# Editing a nanobody against quinol monooxygenase YgiN

The target was quinol monooxygenase YgiN from Flavobacteriaceae, possibly a single domain of it.

Target sequence: MKKTIIAHFNVKEAKTTAFLKITKALVKDSNTEIGCITYRFFKEIDRENNYVIYEKYDNESAIEIHNNSKHFQRFIEAVPALLTKEPIIEIF

Starting nanobody: QVQLQESGGGLVQAGGSLRLSCAASGSIASVESVGWYRQAPGKQREFVAISGFFSTNYAGSVKGRFTISRDNAKNTVYLQMNSLEPEDTAVYYCNVRRFGRDYWGQGTQVTVSA

Co-folded model of the target and the binder:
Amino acid sequence: MKKTIIAHFNVKEAKTTAFLKITKALVKDSNTEIGCITYRFFKEIDRENNYVIYEKYDNESAIEIHNNSKHFQRFIEAVPALLTKEPIIEIF
Amino acid sequence: QVQLQESGGGLVQAGGSLRLSCAASGSIASVESVGWYRQAPGKQREFVAISGFFSTNYAGSVKGRFTISRDNAKNTVYLQMNSLEPEDTAVYYCNVRRFGRDYWGQGTQVTVSA
Repeated sequence: MKKTIIAHFNVKEAKTTAFLKITKALVKDSNTEIGCITYRFFKEIDRENNYVIYEKYDNESAIEIHNNSKHFQRFIEAVPALLTKEPIIEIF
Repeated sequence: QVQLQESGGGLVQAGGSLRLSCAASGSIASVESVGWYRQAPGKQREFVAISGFFSTNYAGSVKGRFTISRDNAKNTVYLQMNSLEPEDTAVYYCNVRRFGRDYWGQGTQVTVSA
């Protein structure tokens, strides 16, 4: 069954450039995954420092592959220091 | 469906240590979070520890004494509890959040004697 993930991030004002760089790399690599249907990165227009990653996968196994990937592991290691609070992750 | 089974509880003297284990029936390598909660008699279930993708957090009352960890090869979550106090007496529950759903174990009793 196809799965959709929406991840919400609030980024420290001084860390925006670093967050964009790391996240753009994640998006590029995630879109190379066989089971990743879409992996898109958005900024919320009227909310300073709010960002969203929209992800869609063929099935749960595709999510497990993504979550075990080197590009995702690098992201989760680097990103907490850049954020004001814990990301909100919604799965549908 | 994820089935969770806790073990390692028991009676321990104050100042002692216990290590709780939680065996999962499926892979925990890519779950959103793993965690531990506890419930003392007559009280609400309270947060103890959680390990997610981005951070690990502890209740203030256990920080520095308790450590959550996992062994993904064994599909097992651990809670190392050091410097135990009588106030830590409770039933401890393992939690796993997988694809937006929370799964709970049956609990294991921890009793800390003065």

Residues are numbered sequentially along each chain, not by an antibody scheme. All structures and outcomes here were computed, and none was measured in a laboratory.

The nanobody began with all three CDR loops on the target. In CDR1, Ser30 met the target's helical Asn67, and Glu32 lay against its Ile91, on a strand. In CDR2, Phe53 and Phe54 covered a largely hydrophobic patch around the target's Phe72, Phe75 and Ile76, while Ser55 hydrogen-bonded to its loop residue Glu86. In CDR3, Arg98 and Phe99 faced the target's helical Glu60, Ile63 and Glu64.

Each trial edited the best design so far, called the reference, and was compared with it.

## Trial 1: Ser30→His + Phe99→Ile

Ser30 touched the target's Asn67 and made a backbone hydrogen bond to it, while Phe99 rested on the target's Glu60 and Ile63. The variant outperformed the start in silico and became the reference. His30 stayed against Asn67 and added hydrogen bonds to the target's Asn68 and Gln73, and Ile99 kept its predecessor's partners. Histidine's longer polar reach may have suited these amides, though either edit could have contributed.

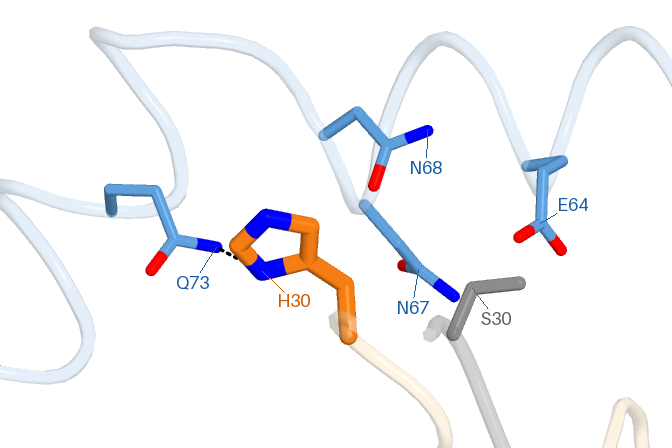
Ser30→His near the target's Asn67, Asn68 and Gln73, with the old side chain gray, the new one orange and target residues blue. Dashes in these pictures mark polar contacts in a single prediction; the discussion ignores those that don't recur across predictions.

## Trial 2: Phe53→Leu + Arg98→Val + Ile99→Asn

Phe53 contacted the target's Asn67, Phe72 and Ile76, Arg98 formed a salt bridge with its Glu64, and Ile99 met its Glu60 and Ile63. Predicted affinity was far lower, and the nanobody could not be placed reliably. Losing a ring, a charge pair and a nonpolar side chain together probably removed too much.

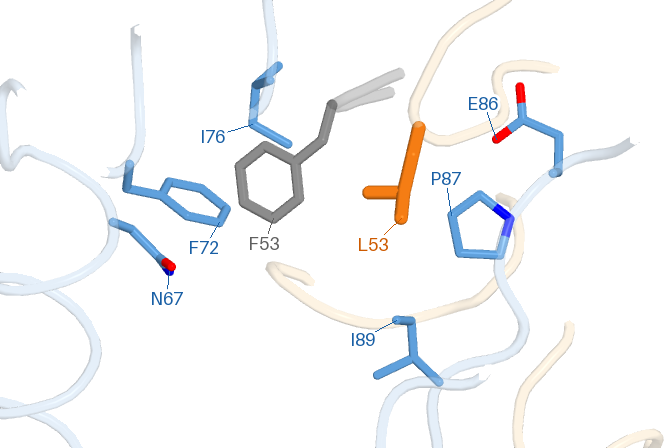
Phe53→Leu beside the target's Asn67, Phe72 and Ile76.

## Trial 3: Ala29→Asn + Ser55→Glu

Ala29 only grazed the target's Glu64 and Asn68, whereas Ser55 hydrogen-bonded to its Glu86. The result was a large predicted loss, with no dependable pose. A glutamate facing Glu86 could have been repelled, although the edits were not separated.

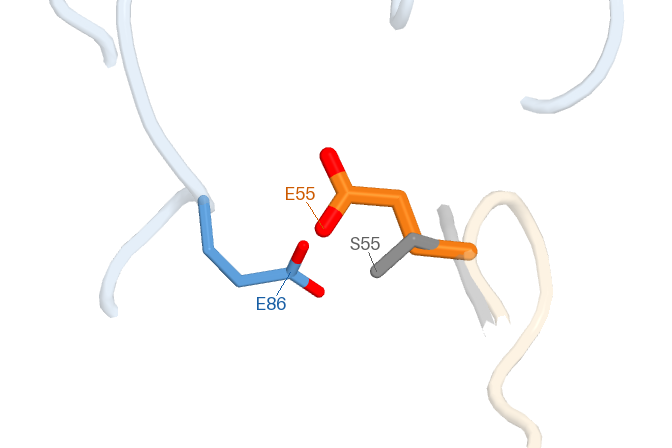
Ser55→Glu near the target's Glu86, with the variant laid onto the earlier pose.

## Trial 4: His30→Gln + Phe53→Tyr + Gly100→Pro

His30 hydrogen-bonded to the target's Asn68 and Gln73, Phe53 lay on its Asn67, Phe72 and Ile76, and Gly100 brushed its Ile91. The variant underperformed badly in silico, and its placement was uncertain. Tyrosine's hydroxyl may have fitted the hydrophobic patch poorly, or proline may have distorted CDR3.

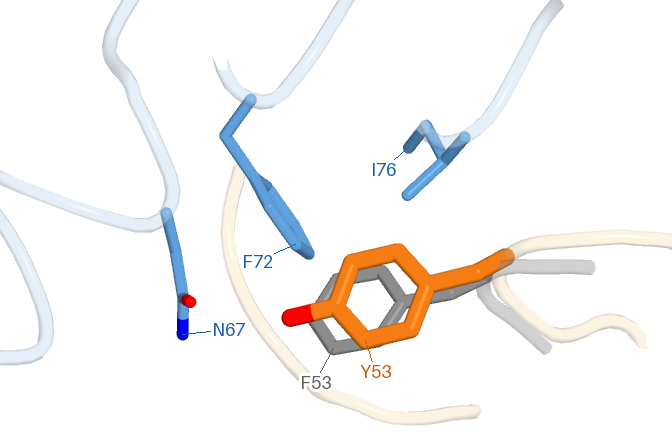
Phe53→Tyr overlaid on the earlier pose, among the target's Asn67, Phe72 and Ile76.

## Trial 5: Phe54→Leu + Arg98→Lys + Ile99→Lys

Phe54 nestled among the target's Phe9, Phe75, Ile76, Pro80, Pro87 and Ile89. Arg98 and Ile99 faced the target's Glu60, Ile63 and Glu64. This design was predicted to bind much more weakly and had no clear pose. Lysines might seem suited to the glutamates, but any attraction apparently could not offset the reduced nonpolar surface.

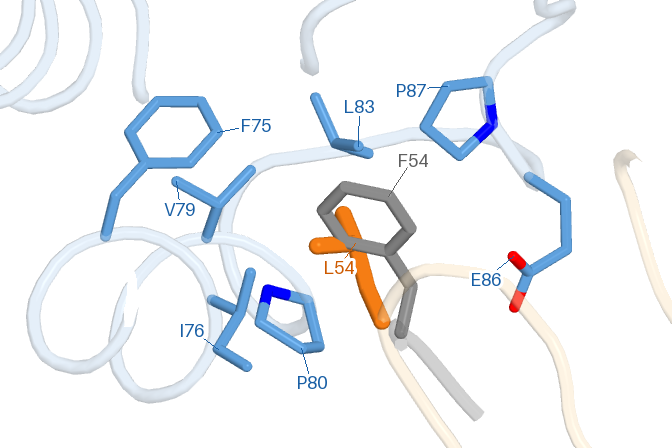
Phe54→Leu with the target's Phe75, Ile76, Pro80 and Pro87.

## Trial 6: His30→Asn + Glu32→Val

His30 lay along the target's Asn67, Asn68 and Gln73, while Glu32 now made only glancing contact with its Ile91. Predicted affinity was lower, and no trustworthy pose emerged. The shorter asparagine may have missed histidine's hydrogen bonds; valine's part is unknown.

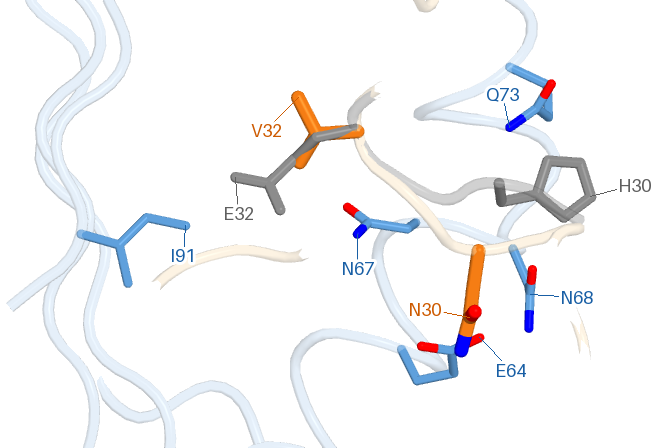
His30→Asn + Glu32→Val laid onto the earlier pose, near the target's Asn67, Asn68, Gln73 and Ile91.

## Trial 7: Phe53→Val + Phe54→Leu + Arg98→Ser

The two phenylalanines covered the target's hydrophobic patch, and Arg98 paired with its Glu64. The modelled interface deteriorated sharply, leaving the binding position unresolved. Smaller aliphatic side chains probably could not fill the rings' space, and serine could not replace the salt bridge.

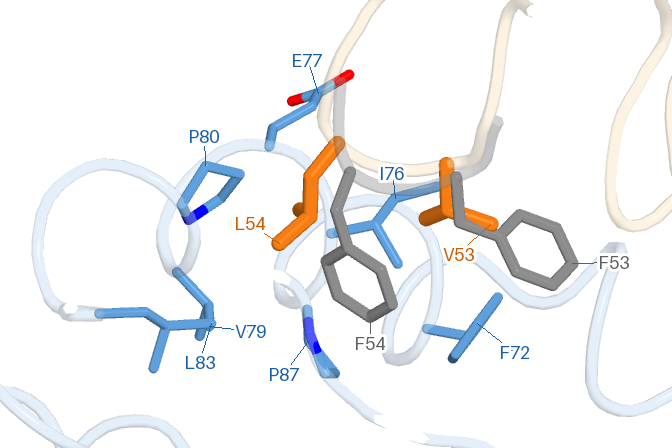
Phe53→Val + Phe54→Leu superimposed on the earlier pose, by the target's Phe72, Ile76, Pro80 and Pro87.

## Trial 8: Ala29→Pro + Arg98→Thr + Gly100→Asn

Ala29 and Gly100 sat at the fringe, near the target's Asn68 and Ile91 respectively, while Arg98 held its Glu64. A large predicted loss followed, without a credible pose. Threonine offered neither charge nor a broad surface, and the other edits may have changed the loops' shapes.

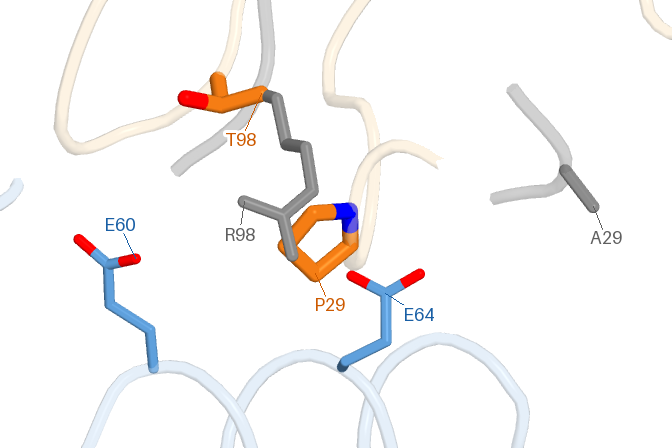
Ala29→Pro + Arg98→Thr placed on the earlier pose, with the target's Glu60 and Glu64.

## Trial 9: Ser55→Tyr + Ile99→Val

Ser55 hydrogen-bonded to the target's Glu86, and Ile99 leaned on its Glu60 and Ile63. The pair fell far short of the reference in silico and could not be positioned with confidence. Tyrosine may have been too bulky for serine's place, or valine too short to reach Ile63 well.

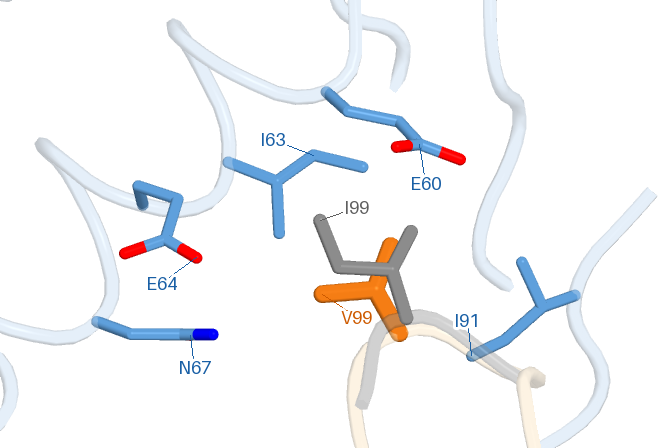
Ile99→Val near the target's Glu60 and Ile63.

## Trial 10: Arg98→Glu + Ile99→Leu

Arg98 was salt-bridged to the target's Glu64, beside Ile99 on its Glu60 and Ile63. Predicted affinity dropped steeply, and the pose was unreliable. Charge reversal is the likelier cause, since it would bring another acid toward the target's glutamates, whereas leucine preserved size and nonpolar character.

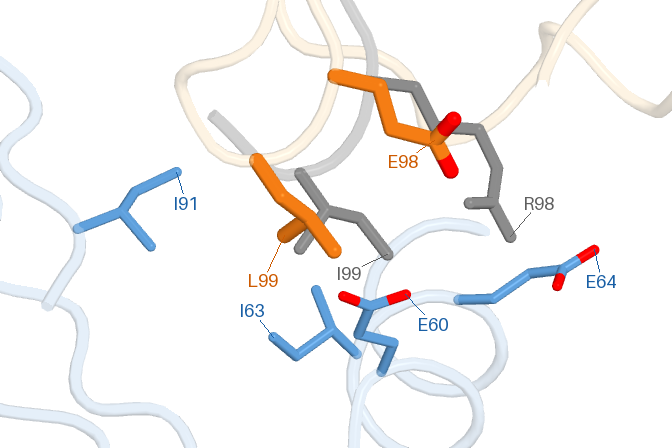
Arg98→Glu + Ile99→Leu facing the target's Glu60, Ile63 and Glu64.

## Trial 11: Ile99→Arg + Gly100→Asn

Ile99 sat against the target's Glu60 and Ile63, and Gly100 skimmed its Ile91. Binding was predicted to be much weaker, with no settled arrangement. Nonpolar contact at position 99 may have mattered more than a possible charge pair, or CDR3 may have needed glycine's flexibility.

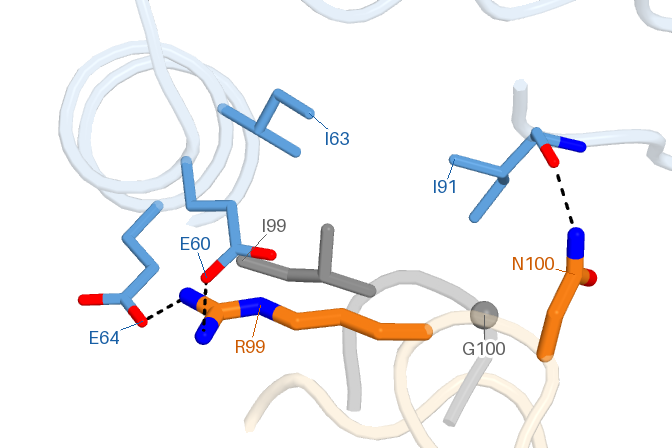
Ile99→Arg + Gly100→Asn with the target's Glu60, Ile63 and Ile91.

## Trial 12: Asn57→Lys + Arg97→Lys + Arg98→Trp

Neither Asn57 in CDR2 nor Arg97 in CDR3 had a steady target contact, while Arg98 paired with the target's Glu64. The modelled interface improved, and all three edits entered the reference.

Lys57 formed a salt bridge with the target's Glu86, Trp98 lay across its Ile63 and Glu64, and Lys97 still had no stable partner. His30 gave up packing against the target's Asn67 and Asn68, along with its hydrogen bond to Asn68, and moved against Glu64. The salt bridge at position 98 was thus dispensable in this combination, perhaps offset by tryptophan's broad face and the new charge pair.

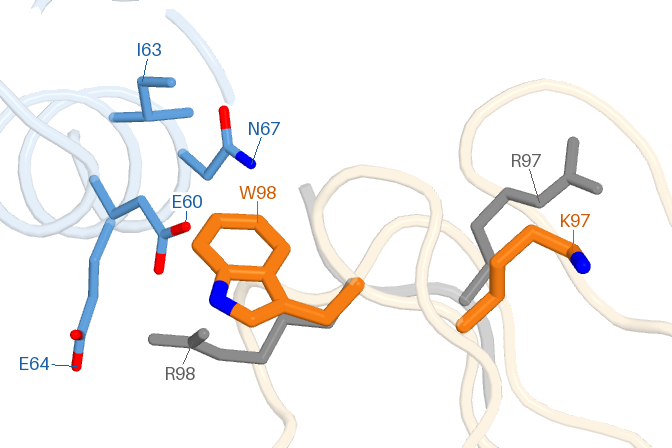
Arg97→Lys + Arg98→Trp near the target's Glu60, Ile63 and Glu64.

## Trial 13: Phe54→Ser + Ser55→Lys

Phe54 sat among the target's Phe9, Phe75, Ile76, Pro80 and Pro87, and Ser55 bonded to its Glu86. The variant underperformed by a wide margin in silico, with no convincing pose. Any attraction between lysine and Glu86 probably could not repay the loss of the ring.

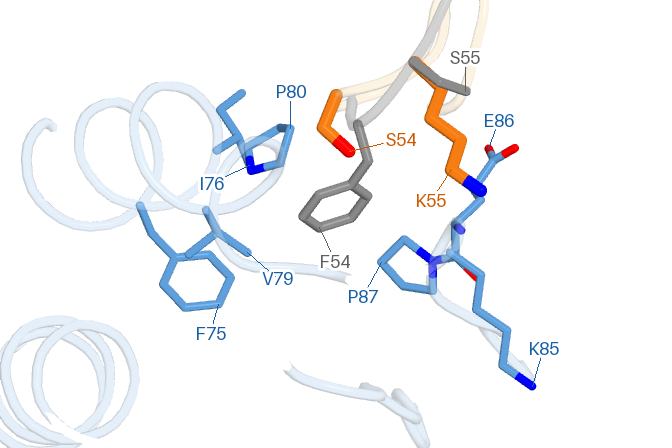
Phe54→Ser + Ser55→Lys laid onto the earlier pose, by the target's Phe75, Ile76, Pro80 and Glu86.

## Trial 14: His30→Gly + Phe54→Val

His30 touched the target's Glu64 and made a backbone hydrogen bond to its Asn67, while Phe54 occupied the hydrophobic patch. The design was predicted to bind more weakly, and its pose shifted.

Gly30 only brushed the target's Phe72, and Val54 moved to its Leu83, Lys85 and Glu86. The binder's backbone at positions 53 to 55 now hydrogen-bonded to Glu86, but Phe53 left the target's Asn67 and Phe72, and Lys57 lost its salt bridge. The removed side chains may have been holding the nanobody in register.

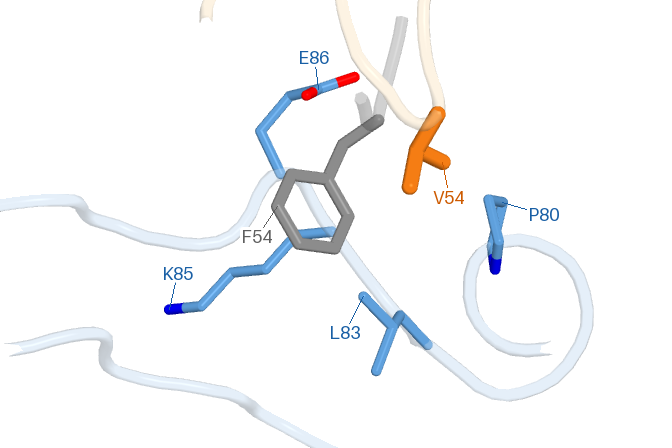
Phe54→Val near the target's Leu83, Lys85 and Glu86, with the old binder laid onto the new pose.

## Trial 15: Ala29→Gln + Ile99→Val

Ala29 lightly touched the target's Asn68, and Ile99 now contacted its Lys3 as well as Glu60 and Ile63. Predicted affinity was much lower, and the placement was doubtful. Valine may again have been too short, or glutamine too large; the earlier contacts do not explain so large an effect.

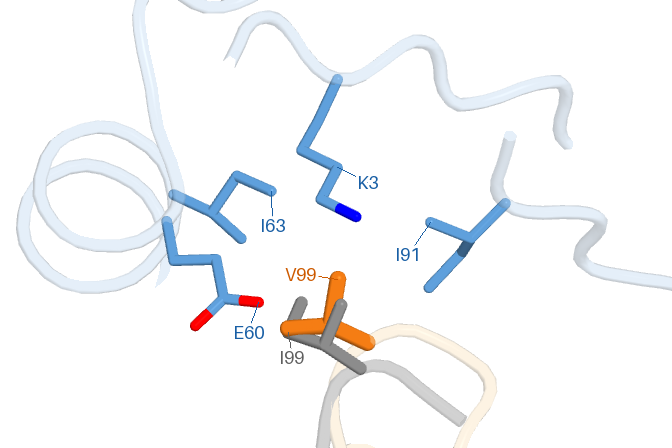
Ile99→Val among the target's Lys3, Glu60 and Ile63.

## Trial 16: His30→Gly + Phe53→Leu

His30 met the target's Glu64 and Asn67, and Phe53 spanned its Asn67, Phe72 and Ile76. The outcome was a large predicted loss. Gly30 kept the backbone bond to Asn67 but lost Glu64, and Leu53 retained only Phe72. The binder's Ser27 gained a hydrogen bond to the target's Asn68, apparently too little to replace the lost packing.

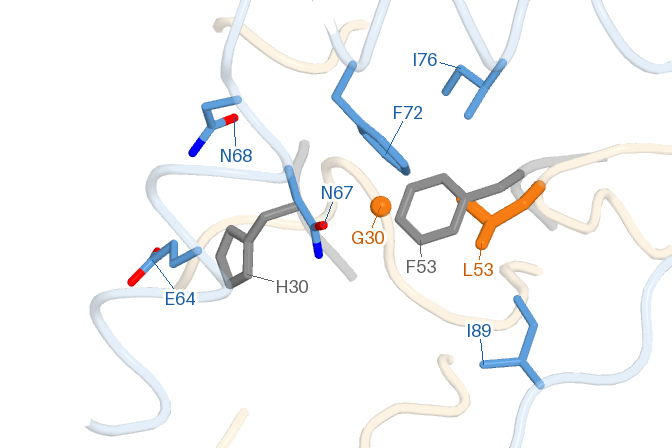
His30→Gly + Phe53→Leu with the target's Glu64, Asn67, Phe72 and Ile76.

## Trial 17: Ala29→Ser + His30→Gly + Ile99→Asn

Ala29 grazed the target's Asn68, His30 engaged its Glu64 and Asn67, and Ile99 lay on its Lys3, Glu60 and Ile63. The modelled interface deteriorated greatly, and no firm pose was found. Removing histidine's ring while making position 99 polar probably weakened both CDR1 and CDR3 contacts.

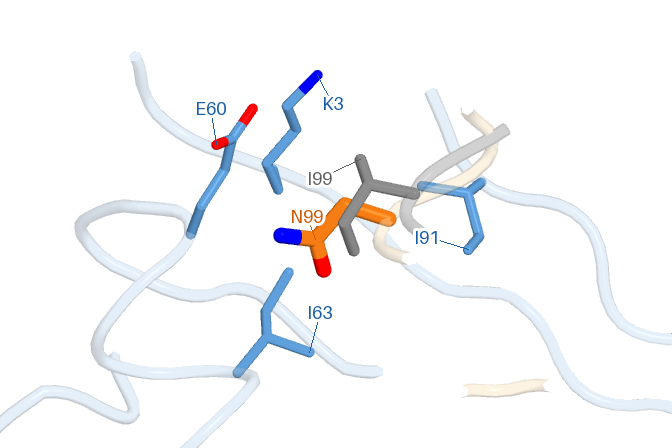
Ile99→Asn beside the target's Lys3, Glu60 and Ile63.

## Trial 18: Ala29→Ser + Ile99→Leu

Ala29 had only slight contact with the target's Asn68, while Ile99 rested against its Lys3, Glu60 and Ile63. This variant was predicted to bind more tightly and became the reference. Ser29 hydrogen-bonded to Asn68, and Leu99 kept Glu60 and Ile63 but not Lys3. A small hydroxyl plausibly suited the nearby amide, though neither edit was tested alone. Both had appeared in losing variants, which suggests that their companion edits caused those losses.

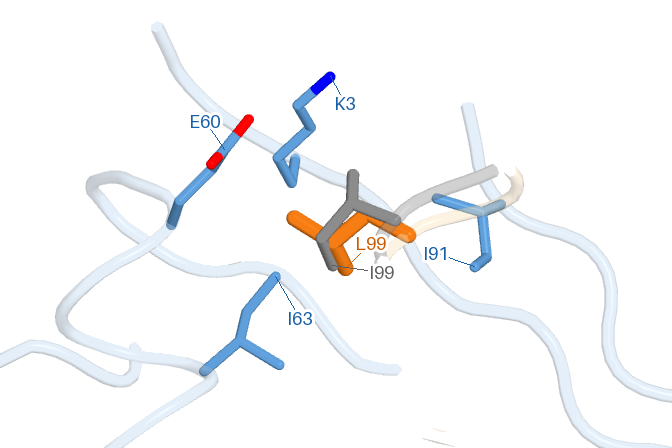
Ile99→Leu near the target's Lys3, Glu60 and Ile63.

## Trial 19: Trp98→Leu + Leu99→Phe

Trp98 covered the target's Ile63 and Glu64, and Leu99 its Glu60 and Ile63. Predicted affinity was far lower, and the nanobody adopted a different pose. Leu98 moved to the target's Asn67, making a backbone hydrogen bond, while Phe99 landed on its Phe72, Ile76 and Ile89. Phenylalanine had fitted the original site in the starting design, so losing tryptophan may have let CDR3 drift.

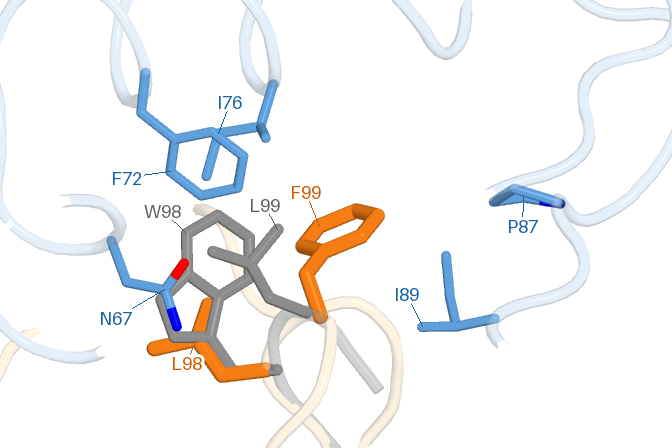
Trp98→Leu + Leu99→Phe by the target's Asn67, Phe72, Ile76 and Ile89, with the old binder laid onto the new pose.

## The resulting design

The best design came from trial 18 and carried Ala29→Ser + Ser30→His + Asn57→Lys + Arg97→Lys + Arg98→Trp + Phe99→Leu. It far outperformed the start in silico, although its interface was predicted with only moderate confidence.

Final sequence: QVQLQESGGGLVQAGGSLRLSCAASGSISHVESVGWYRQAPGKQREFVAISGFFSTKYAGSVKGRFTISRDNAKNTVYLQMNSLEPEDTAVYYCNVKWLGRDYWGQGTQVTVSA

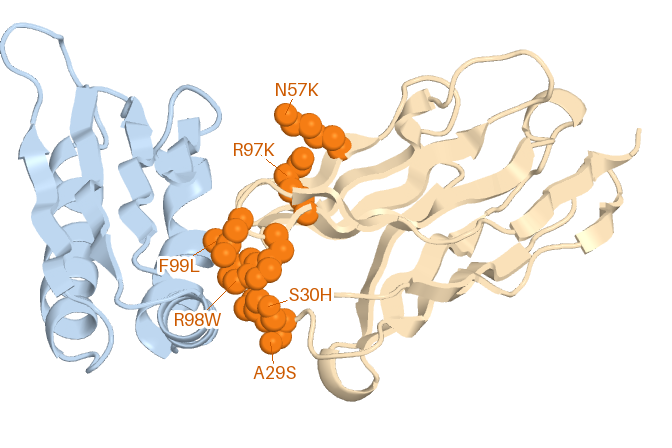
The final complex, with the target pale blue, the binder pale orange and side chains that differ from the start as orange spheres.

## What this target wants from a binder

The predictions favor phenylalanines at binder positions 53 and 54, over the target's hydrophobic patch around Phe72, Phe75 and Ile76. Every variant that replaced either one lost ground, though always alongside other edits.

In CDR3, they favor tryptophan at 98 against the target's Ile63 and Glu64, and leucine or isoleucine at 99 against its Glu60 and Ile63. The binder's unedited Arg101 formed a salt bridge with Glu60 in the final model, while lying close to the target's like-charged Lys3.

Around the edges, they favor serine at 29 for the target's Asn68, histidine at 30 for its Glu64 and Asn67, and serine at 55 for its Glu86. Lys57 also reached Glu86 when introduced, but that bridge was not among the final contacts.

The modelled losses argue against acids facing the target's glutamates, smaller side chains at 30 or 98, short, polar or charged ones at 99, larger ones at 55, and replacing Gly100. Because edits always came in groups, these preferences remain inferences.